Substitutions in a minibinder against an archaeal flavodoxin-like protein

The target was an archaeal flavodoxin-like domain-containing protein: MLGEAMTNKTLVAYFTKGGASEEYAKVIAETLTANDLAVEMRNLAHDIPDVATFDTVVLGTGVRMFRVYRRWRKVLKQKALRDKRLFIFLSSGTAIEDPDKAVEKFLRPLMDKYGLKPTLLISFPGKIPEKWAKLDSEKETMKPEKAKAWAEKIAGQVQGKHV

The starting design was a helical minibinder of 68 residues: STDELEEAGELLEVLASVSPRISKLYKQAEKIFEKAKSEEEEEKLIEKFLKGFMEGIEEFEEAIEKAQ

Co-folded model of the target and the binder:
Amino acid sequence: MLGEAMTNKTLVAYFTKGGASEEYAKVIAETLTANDLAVEMRNLAHDIPDVATFDTVVLGTGVRMFRVYRRWRKVLKQKALRDKRLFIFLSSGTAIEDPDKAVEKFLRPLMDKYGLKPTLLISFPGKIPEKWAKLDSEKETMKPEKAKAWAEKIAGQVQGKHV
Amino acid sequence: STDELEEAGELLEVLASVSPRISKLYKQAEKIFEKAKSEEEEEKLIEKFLKGFMEGIEEFEEAIEKAQ
Repeated sequence: MLGEAMTNKTLVAYFTKGGASEEYAKVIAETLTANDLAVEMRNLAHDIPDVATFDTVVLGTGVRMFRVYRRWRKVLKQKALRDKRLFIFLSSGTAIEDPDKAVEKFLRPLMDKYGLKPTLLISFPGKIPEKWAKLDSEKETMKPEKAKAWAEKIAGQVQGKHV
Repeated sequence: STDELEEAGELLEVLASVSPRISKLYKQAEKIFEKAKSEEEEEKLIEKFLKGFMEGIEEFEEAIEKAQ
């Protein structure tokens, strides 16, 4: 009864080796859960979930050497994804100074390639691991508060539209 | 290891945004990467560049020069 009427089954899936997208995915999943969504968080390194079983799909990845990961792109190829509430985020060095450029450079071409129309696209600043902080550059580049705010927008879109 | 190599790739992308020296080398690497004609060639270039970078900045520069 309650689960039948109140459940929006939400996937938060990510693939990264640098860790930034994992940290952002955790913040997003926590925020969506706090907004009473039924959230499943999946690391794509372990398996590629079937998106057909979800109502809302949040996908996140990193950039290494000018490209997103091939394993992450495999989820983009699922035909069922076109029927979902889709939200996509990217962690990138480019987003430290120019998040919109990061979206246009790395995400928009993939959306066009796979015919995807996500409700929101965003890029968050990547991270400089602690072992590299000796460069005396900005040590704290990540903006987890931006991921929380973005997840609040997702919750509003998903829940407001169902009302 | 392979995990360390791929972690280094995300790190290098971030460092290229905050270090002028790394940014210059990264842009040179990008020009070579843009000429790759297949996904297989792209992955080979990524591996060469990241193996160089993990050894040091001079080794990164050498990997770029060899790929030209």

The site on the target was made largely of loops. One carried the hydrophobic Met65 and Phe66 between the positively charged Arg64 and Arg67. Another, from Gly126 to Trp132, offered more nonpolar surface, while Thr16 to Gly18 and the backbone around Gly93 supplied hydrogen-bond partners. The binder's first helix spanned these regions, and its second and third helices gathered around the target's Met65 loop. All structures and binding outcomes here were computed, not measured.

The first step was Y26T, in the binder's second helix, where Tyr26 lay against target Met65 and Phe66 and hydrogen-bonded to the Met65 backbone. Predicted binding was about the same, and the starting design stayed. Threonine kept only the Phe66 contact, and the binder shifted, rearranging its bonds to target Thr16 and Lys17. The tyrosine's hydrogen bond appeared dispensable.

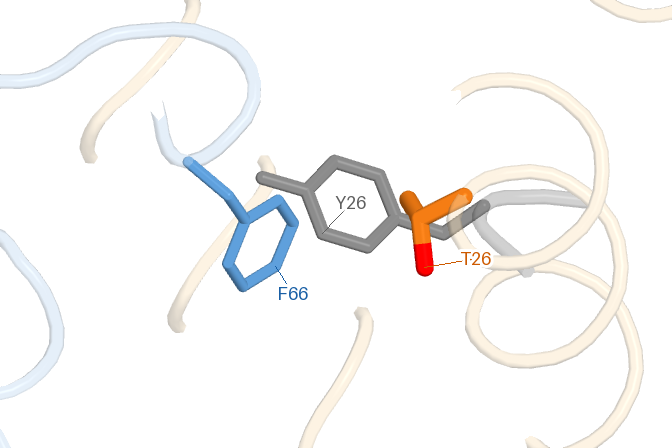
Y26T near target Phe66, with the old binder laid onto the new pose, the old side chain gray, the new one orange and target residues blue. These views use one predicted model apiece and draw its polar contacts as dashes; the description keeps to bonds found in a majority of the models.

Next came E13N/E42K. In the first helix, binder Glu13 touched target Val63 and Ser92 and hydrogen-bonded to Gly93 and Thr94; in the third, binder Glu42 formed a salt bridge with target Arg67. The pair was predicted to boost binding and became the best design so far. The shorter Asn13 bonded to the target backbone at Met65 and Gly93, and binder Gly9 gained a backbone-to-backbone bond with Met65. Lys42 hardly reached Arg67, which paired with binder Glu39 and Glu43 instead. A neutral amide may suit this backbone-lined spot better than a carboxylate, though neither substitution was tested alone.

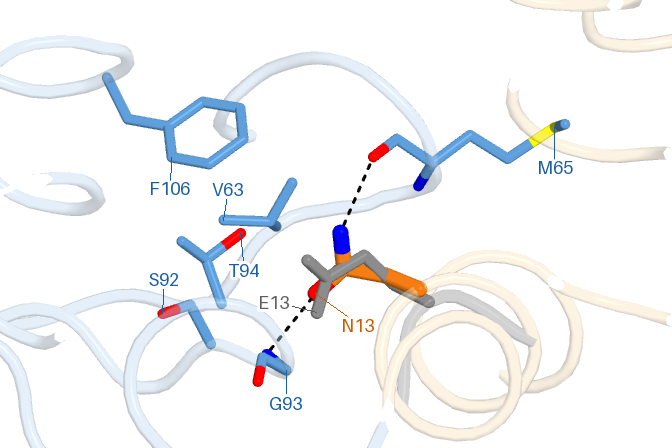
E13N among target Val63, Met65, Ser92, Gly93, Thr94 and Phe106.

On that design, V18E/E30P replaced binder Val18, which grazed target Ile96 and Ile128, and binder Glu30, which rested on target Phe66 and paired with Lys105. The predicted loss was large. The variant could not be placed reliably, so there were no new contacts to read. Proline lacks the backbone NH that a helix uses and may have disrupted the second helix; a charge beside the isoleucines could also have hurt.

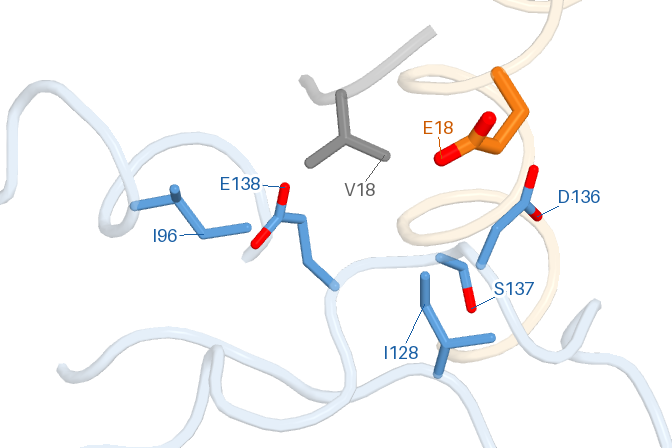
V18E laid onto the earlier design's pose, near target Ile96, Ile128 and Asp136.

E39D/E43Q altered the third helix. Binder Glu39 formed a salt bridge with target Arg67, and binder Glu43 did so with Arg64, Arg67 and Arg70. This variant came out far behind in the prediction. Asp39 kept its bridge, but Gln43 only brushed Arg64 and Arg67, and binder Asn13 and Tyr26 lost their bonds to the target's Met65 backbone. Removing a negative charge from an arginine cluster was the likelier cause, although the pairing left that unproven.

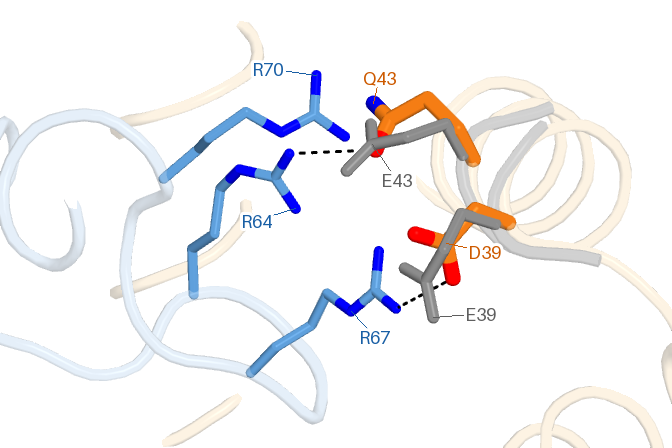
E39D/E43Q with target Arg64, Arg67 and Arg70.

In E4W/V14N, both positions belonged to the first helix. Binder Glu4 scarcely met target Lys131, whereas binder Val14 nestled against target Gly93, Gly126, Lys127 and Ile128. The change was predicted to diminish binding. Trp4 found no lasting partner, and binder Asp3 lost its bridge to target Lys17. Asn14 kept the valine's neighbours and added backbone hydrogen bonds, which perhaps failed to repay the cost of taking an amide out of water.

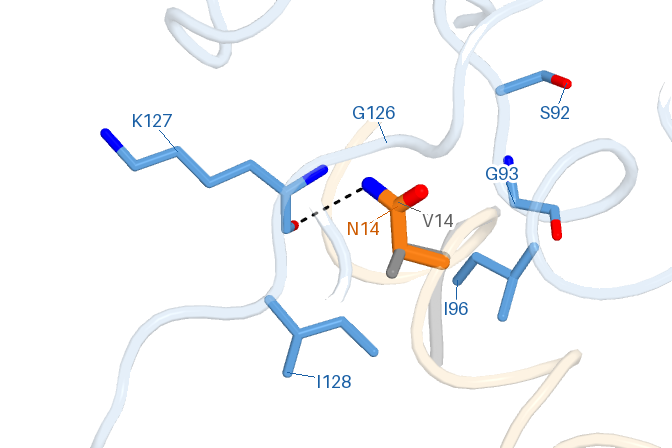
V14N with target Gly93, Gly126, Lys127 and Ile128.

E6R/L12E changed binder Glu6, which touched target Lys17 and formed a salt bridge with Arg64, and binder Leu12, which leaned on target Met65. A large predicted loss followed. Neither new residue held a steady contact, the binder moved, and its Glu10 lost hydrogen bonds to target Thr16 and Gly18. Either substitution could have been responsible, since one put a positive charge near basic residues and the other put a carboxylate beside methionine.

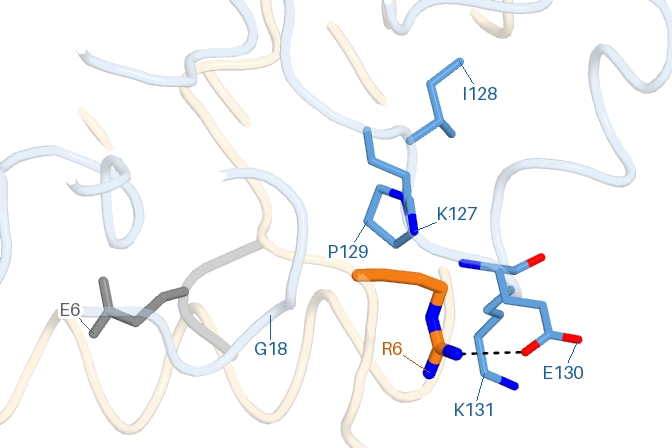
E6R with target Gly18 and Lys127 to Lys131, the old binder laid onto the new pose.

The next step, E6T/V14Q, revisited binder Glu6, the partner of target Arg64, and binder Val14, beside target Gly93 and Gly126 to Ile128. In the prediction it fell far behind the best design so far. Thr6 touched target Lys17 and Tyr69 but offered no salt bridge, while Gln14 reached target Ser92 and bonded to the Gly93 backbone. The missing charge, the longer polar side chain in a snug space, or both may explain the result.

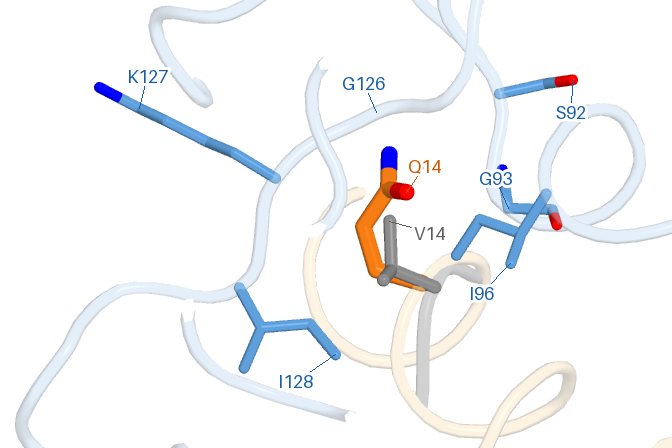
V14Q with target Ser92, Gly93 and Gly126 to Ile128.

L11A/F33W shortened binder Leu11, which contacted target Ile128, Pro129 and Trp132, and enlarged binder Phe33, which faced target Phe66 and Arg67 from the second helix. The variant came out ahead in the prediction, and both substitutions were carried forward. Ala11 still touched Pro129 and Trp132, and Trp33 kept the phenylalanine's partners. Binder Ala8 and Phe53 now met target Trp132, and binder Ile46 met Phe66. Alanine may have let Trp132 settle closer, or the broader indole may have covered Phe66 better; the credit could not be divided.

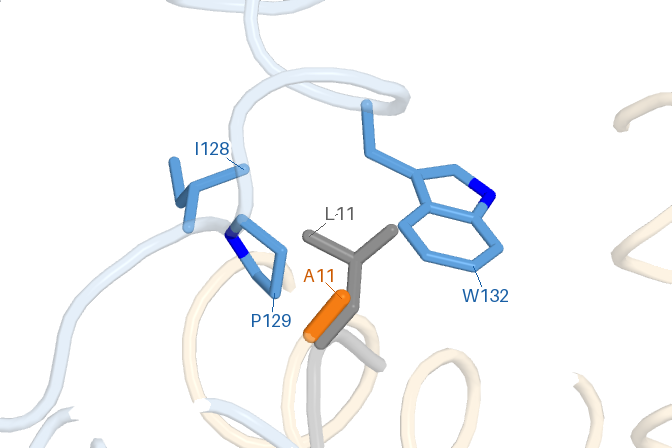
L11A beside target Ile128, Pro129 and Trp132.

V14F was then tried alone, at the binder valine lying against target Gly93 and Gly126 to Ile128. It was predicted to diminish binding sharply. The ring reached further, to target Ile96 and Thr141, but binder Glu6 lost its bridge to target Arg64 and binder Gly9 lost its backbone bond to target Met65. The extra bulk probably levered the first helix out of place, so more local contact came at a cost elsewhere.

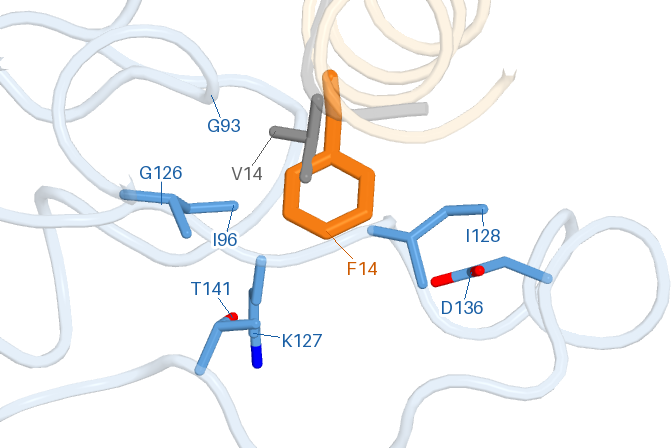
V14F among target Gly93, Ile96, Gly126 to Ile128 and Thr141.

E39Q/K42I removed the charges of binder Glu39, paired with target Arg67, and binder Lys42, which only skimmed that arginine. The result was a predicted loss. Gln39 made just glancing contact with target Arg67 and Arg70, and Ile42 had no stable contact. The lost bridge or an unpartnered hydrophobic side chain might have contributed, but the contacts did not settle the cause.

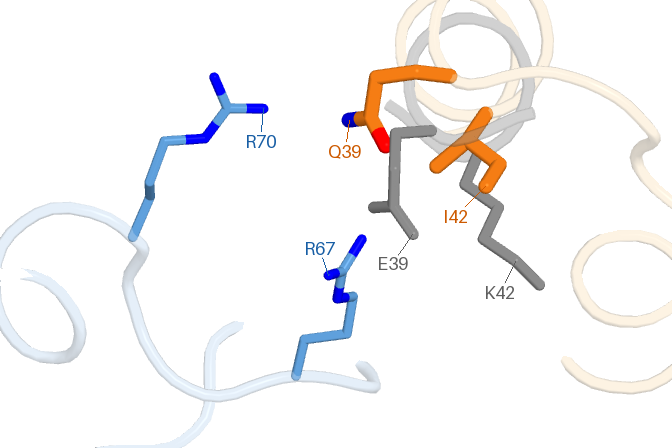
E39Q/K42I near target Arg67 and Arg70.

In the second helix, A29L/E30N replaced binder Ala29, at the fringe of target Met65 and Phe66, and binder Glu30, which touched Phe66 and bridged to target Lys105. This pair came out behind in the prediction. Leu29 pressed on Met65 and Phe66, and Asn30 kept Phe66 without the bridge. Meanwhile binder Ile46 lost Phe66 and binder Phe49 lost Met65, suggesting that leucine displaced existing packing while the charge pair was given up.

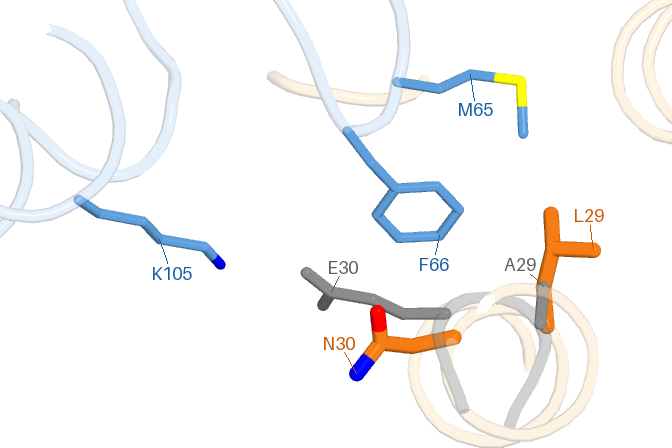
A29L/E30N with target Met65, Phe66 and Lys105.

E7V changed binder Glu7, which lay against target Lys17, Pro129 and Trp132 and formed a salt bridge with Lys131. The prediction hardly moved, and glutamate was retained. Val7 still touched Lys17 and Pro129. The bridge was apparently worth little, as is common when water competes for the charges.

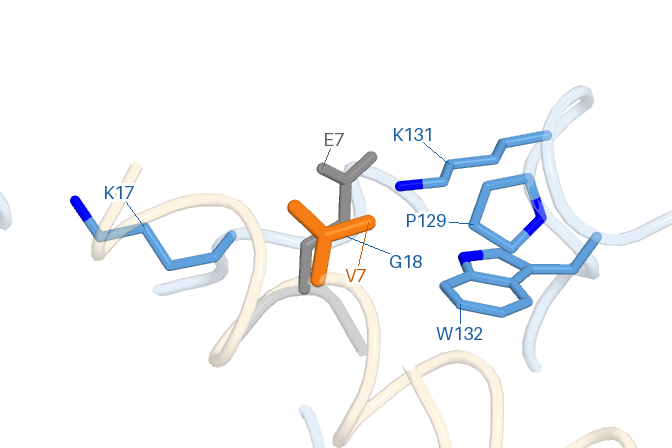
E7V near target Lys17, Pro129, Lys131 and Trp132.

L15H/Y26I involved binder Leu15, resting on target Ile128, and binder Tyr26, on target Met65 and Phe66. Together they were predicted to diminish binding. His15 kept Ile128, added target Ala133 and Lys134, and bonded to the Trp132 backbone, while Ile26 nearly lost contact. Binder Ala11 and Phe53 parted from target Pro129 and Trp132, respectively. Because threonine had been tolerated at position 26, disturbed packing around the histidine seemed the likelier explanation.

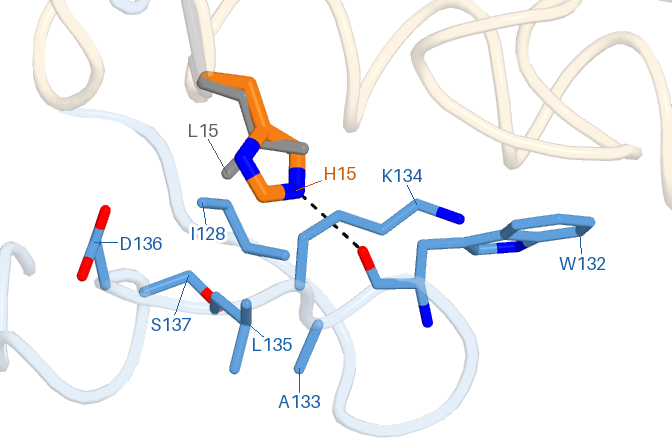
L15H with target Ile128, Trp132, Ala133 and Lys134.

E39S isolated binder Glu39 and its salt bridge to target Arg67. Predicted binding held level, leaving the best design so far unchanged. Ser39 barely reached the arginine, so this bridge seemed optional. That shifted suspicion for the earlier paired losses toward E43Q and K42I.

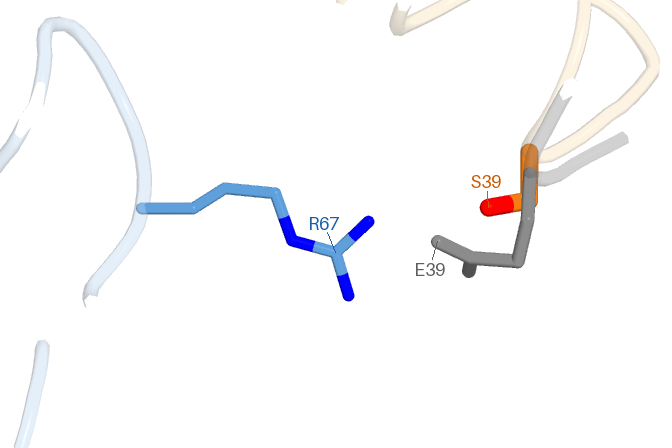
E39S beside target Arg67.

With I46Q, a polar residue replaced binder Ile46, which sat against target Arg64, Met65 and Phe66 from the third helix. There was no clear predicted gain or loss, and isoleucine stayed. Gln46 still contacted Met65 and Phe66, its methylene groups presumably supplying enough nonpolar surface.

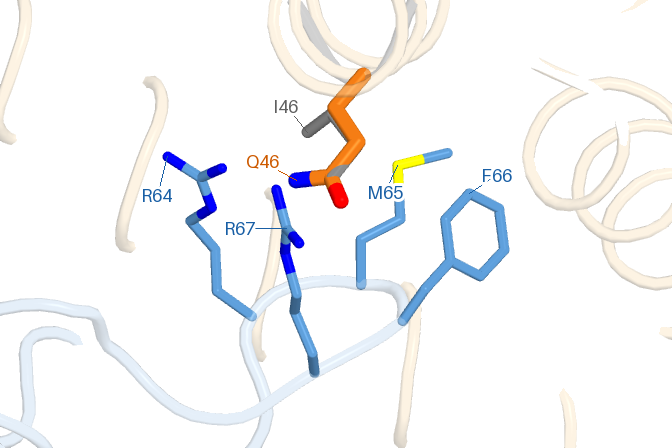
I46Q with target Arg64, Met65, Phe66 and Arg67.

A8L/L15V resized binder Ala8, on target Trp132, and binder Leu15, on target Ile128. The variant roughly tied in the prediction and was not kept. Both new residues held the same partners, although binder Glu6 lost its bridge to target Arg64 and its contact with Tyr69. These positions appeared to accept nonpolar side chains of different sizes.

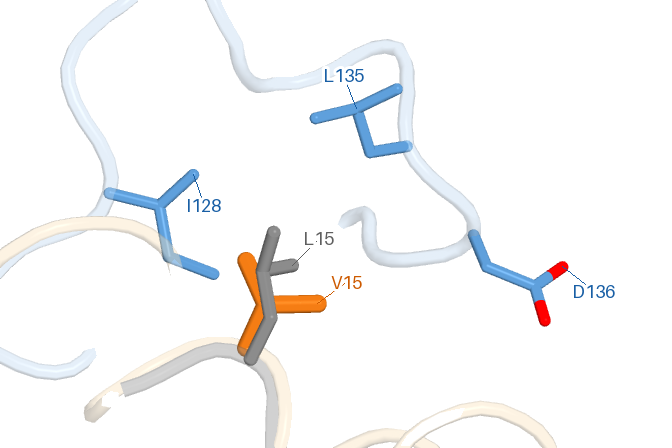
L15V near target Ile128, Leu135 and Asp136.

A8M changed only binder Ala8, next to target Trp132. It left predicted binding much as it was, so alanine remained. Methionine touched the same tryptophan without finding another partner, which may be why its length added nothing.

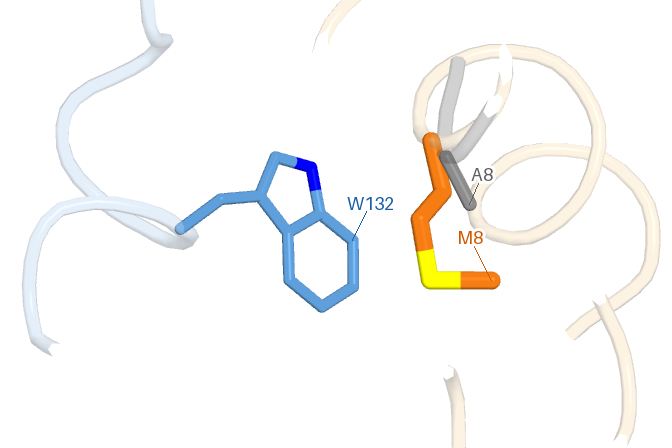
A8M beside target Trp132.

L50E put a carboxylate in place of binder Leu50, which touched target Met65 from the third helix. This brought a predicted gain and became the best design so far. Glu50 preserved the Met65 contact while lying along target Arg64 and forming a salt bridge with it. Glutamate probably suited this boundary because its stem could meet the methionine while its tip met the arginine.

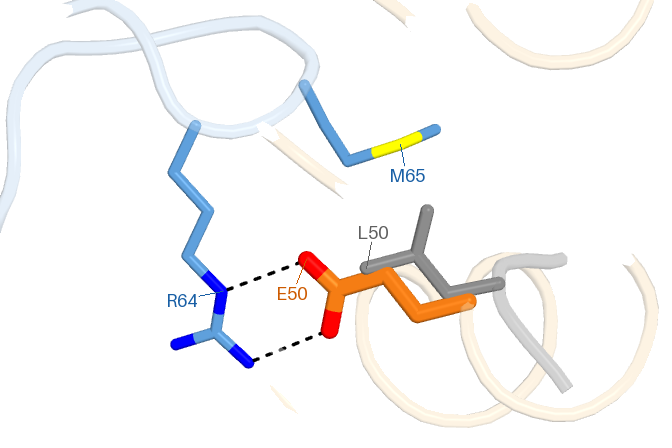
L50E with target Arg64 and Met65.

D3S/Y26S trimmed binder Asp3, which bridged to target Lys17, and binder Tyr26, which covered target Met65 and Phe66 and bonded to the Met65 backbone. The prediction was essentially unchanged, and neither serine was adopted. Both made only faint contact, but binder Asn13 gained packing against Met65 and binder Ser17 bonded to the backbone of target Thr94, perhaps compensating.

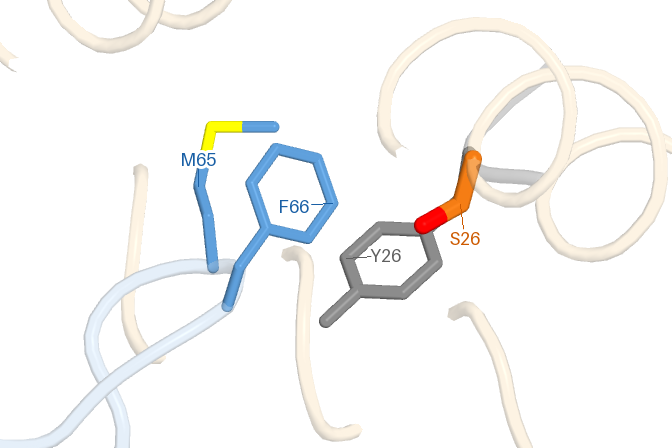
Y26S near target Met65 and Phe66.

The best design overall carried L11A/E13N/F33W/E42K/L50E and came out far ahead of the start in the prediction: STDELEEAGEALNVLASVSPRISKLYKQAEKIWEKAKSEEEKEKLIEKFEKGFMEGIEEFEEAIEKAQ

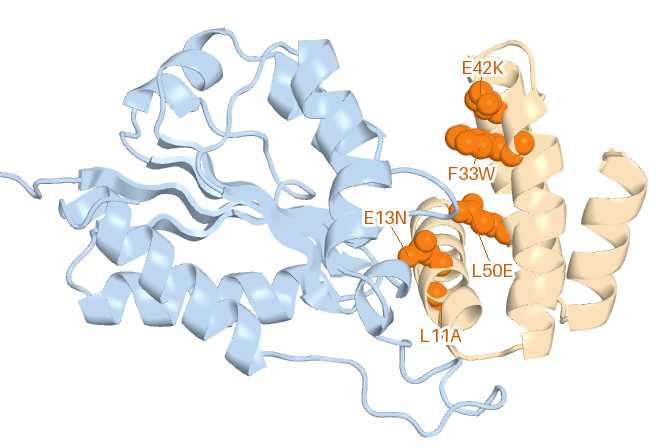
The final complex, with the target pale blue, the binder pale orange and side chains that differ from the start as orange spheres.

Against this target, the predictions favored a closely seated first helix. That meant a compact nonpolar residue at binder position 14, where valine outdid every variant carrying asparagine, glutamine or phenylalanine, and Asn13 bonding to the target backbone. Binder Ala11 beside target Trp132 and binder Trp33 over target Phe66 were also favored, though they, like Asn13, were only tested in pairs. Binder Gly9 and Glu10 made hydrogen bonds in the final model but were never varied.

Around target Met65 and Phe66, the predictions favored nonpolar cover, such as binder Leu12, edged with acidic residues facing the target's arginines and Lys105. Binder Glu50 had the cleanest support, while the case for Glu43, Glu6, Glu30 and Leu12 rested on paired substitutions. Binder positions 3, 7, 8, 26, 39 and 46 each tolerated at least one change. The predictions argued against bulk at position 14 and, less certainly, against polarity there, proline in the second helix, a charge at 12 or 18, and removing the negative charge at 6 or 43.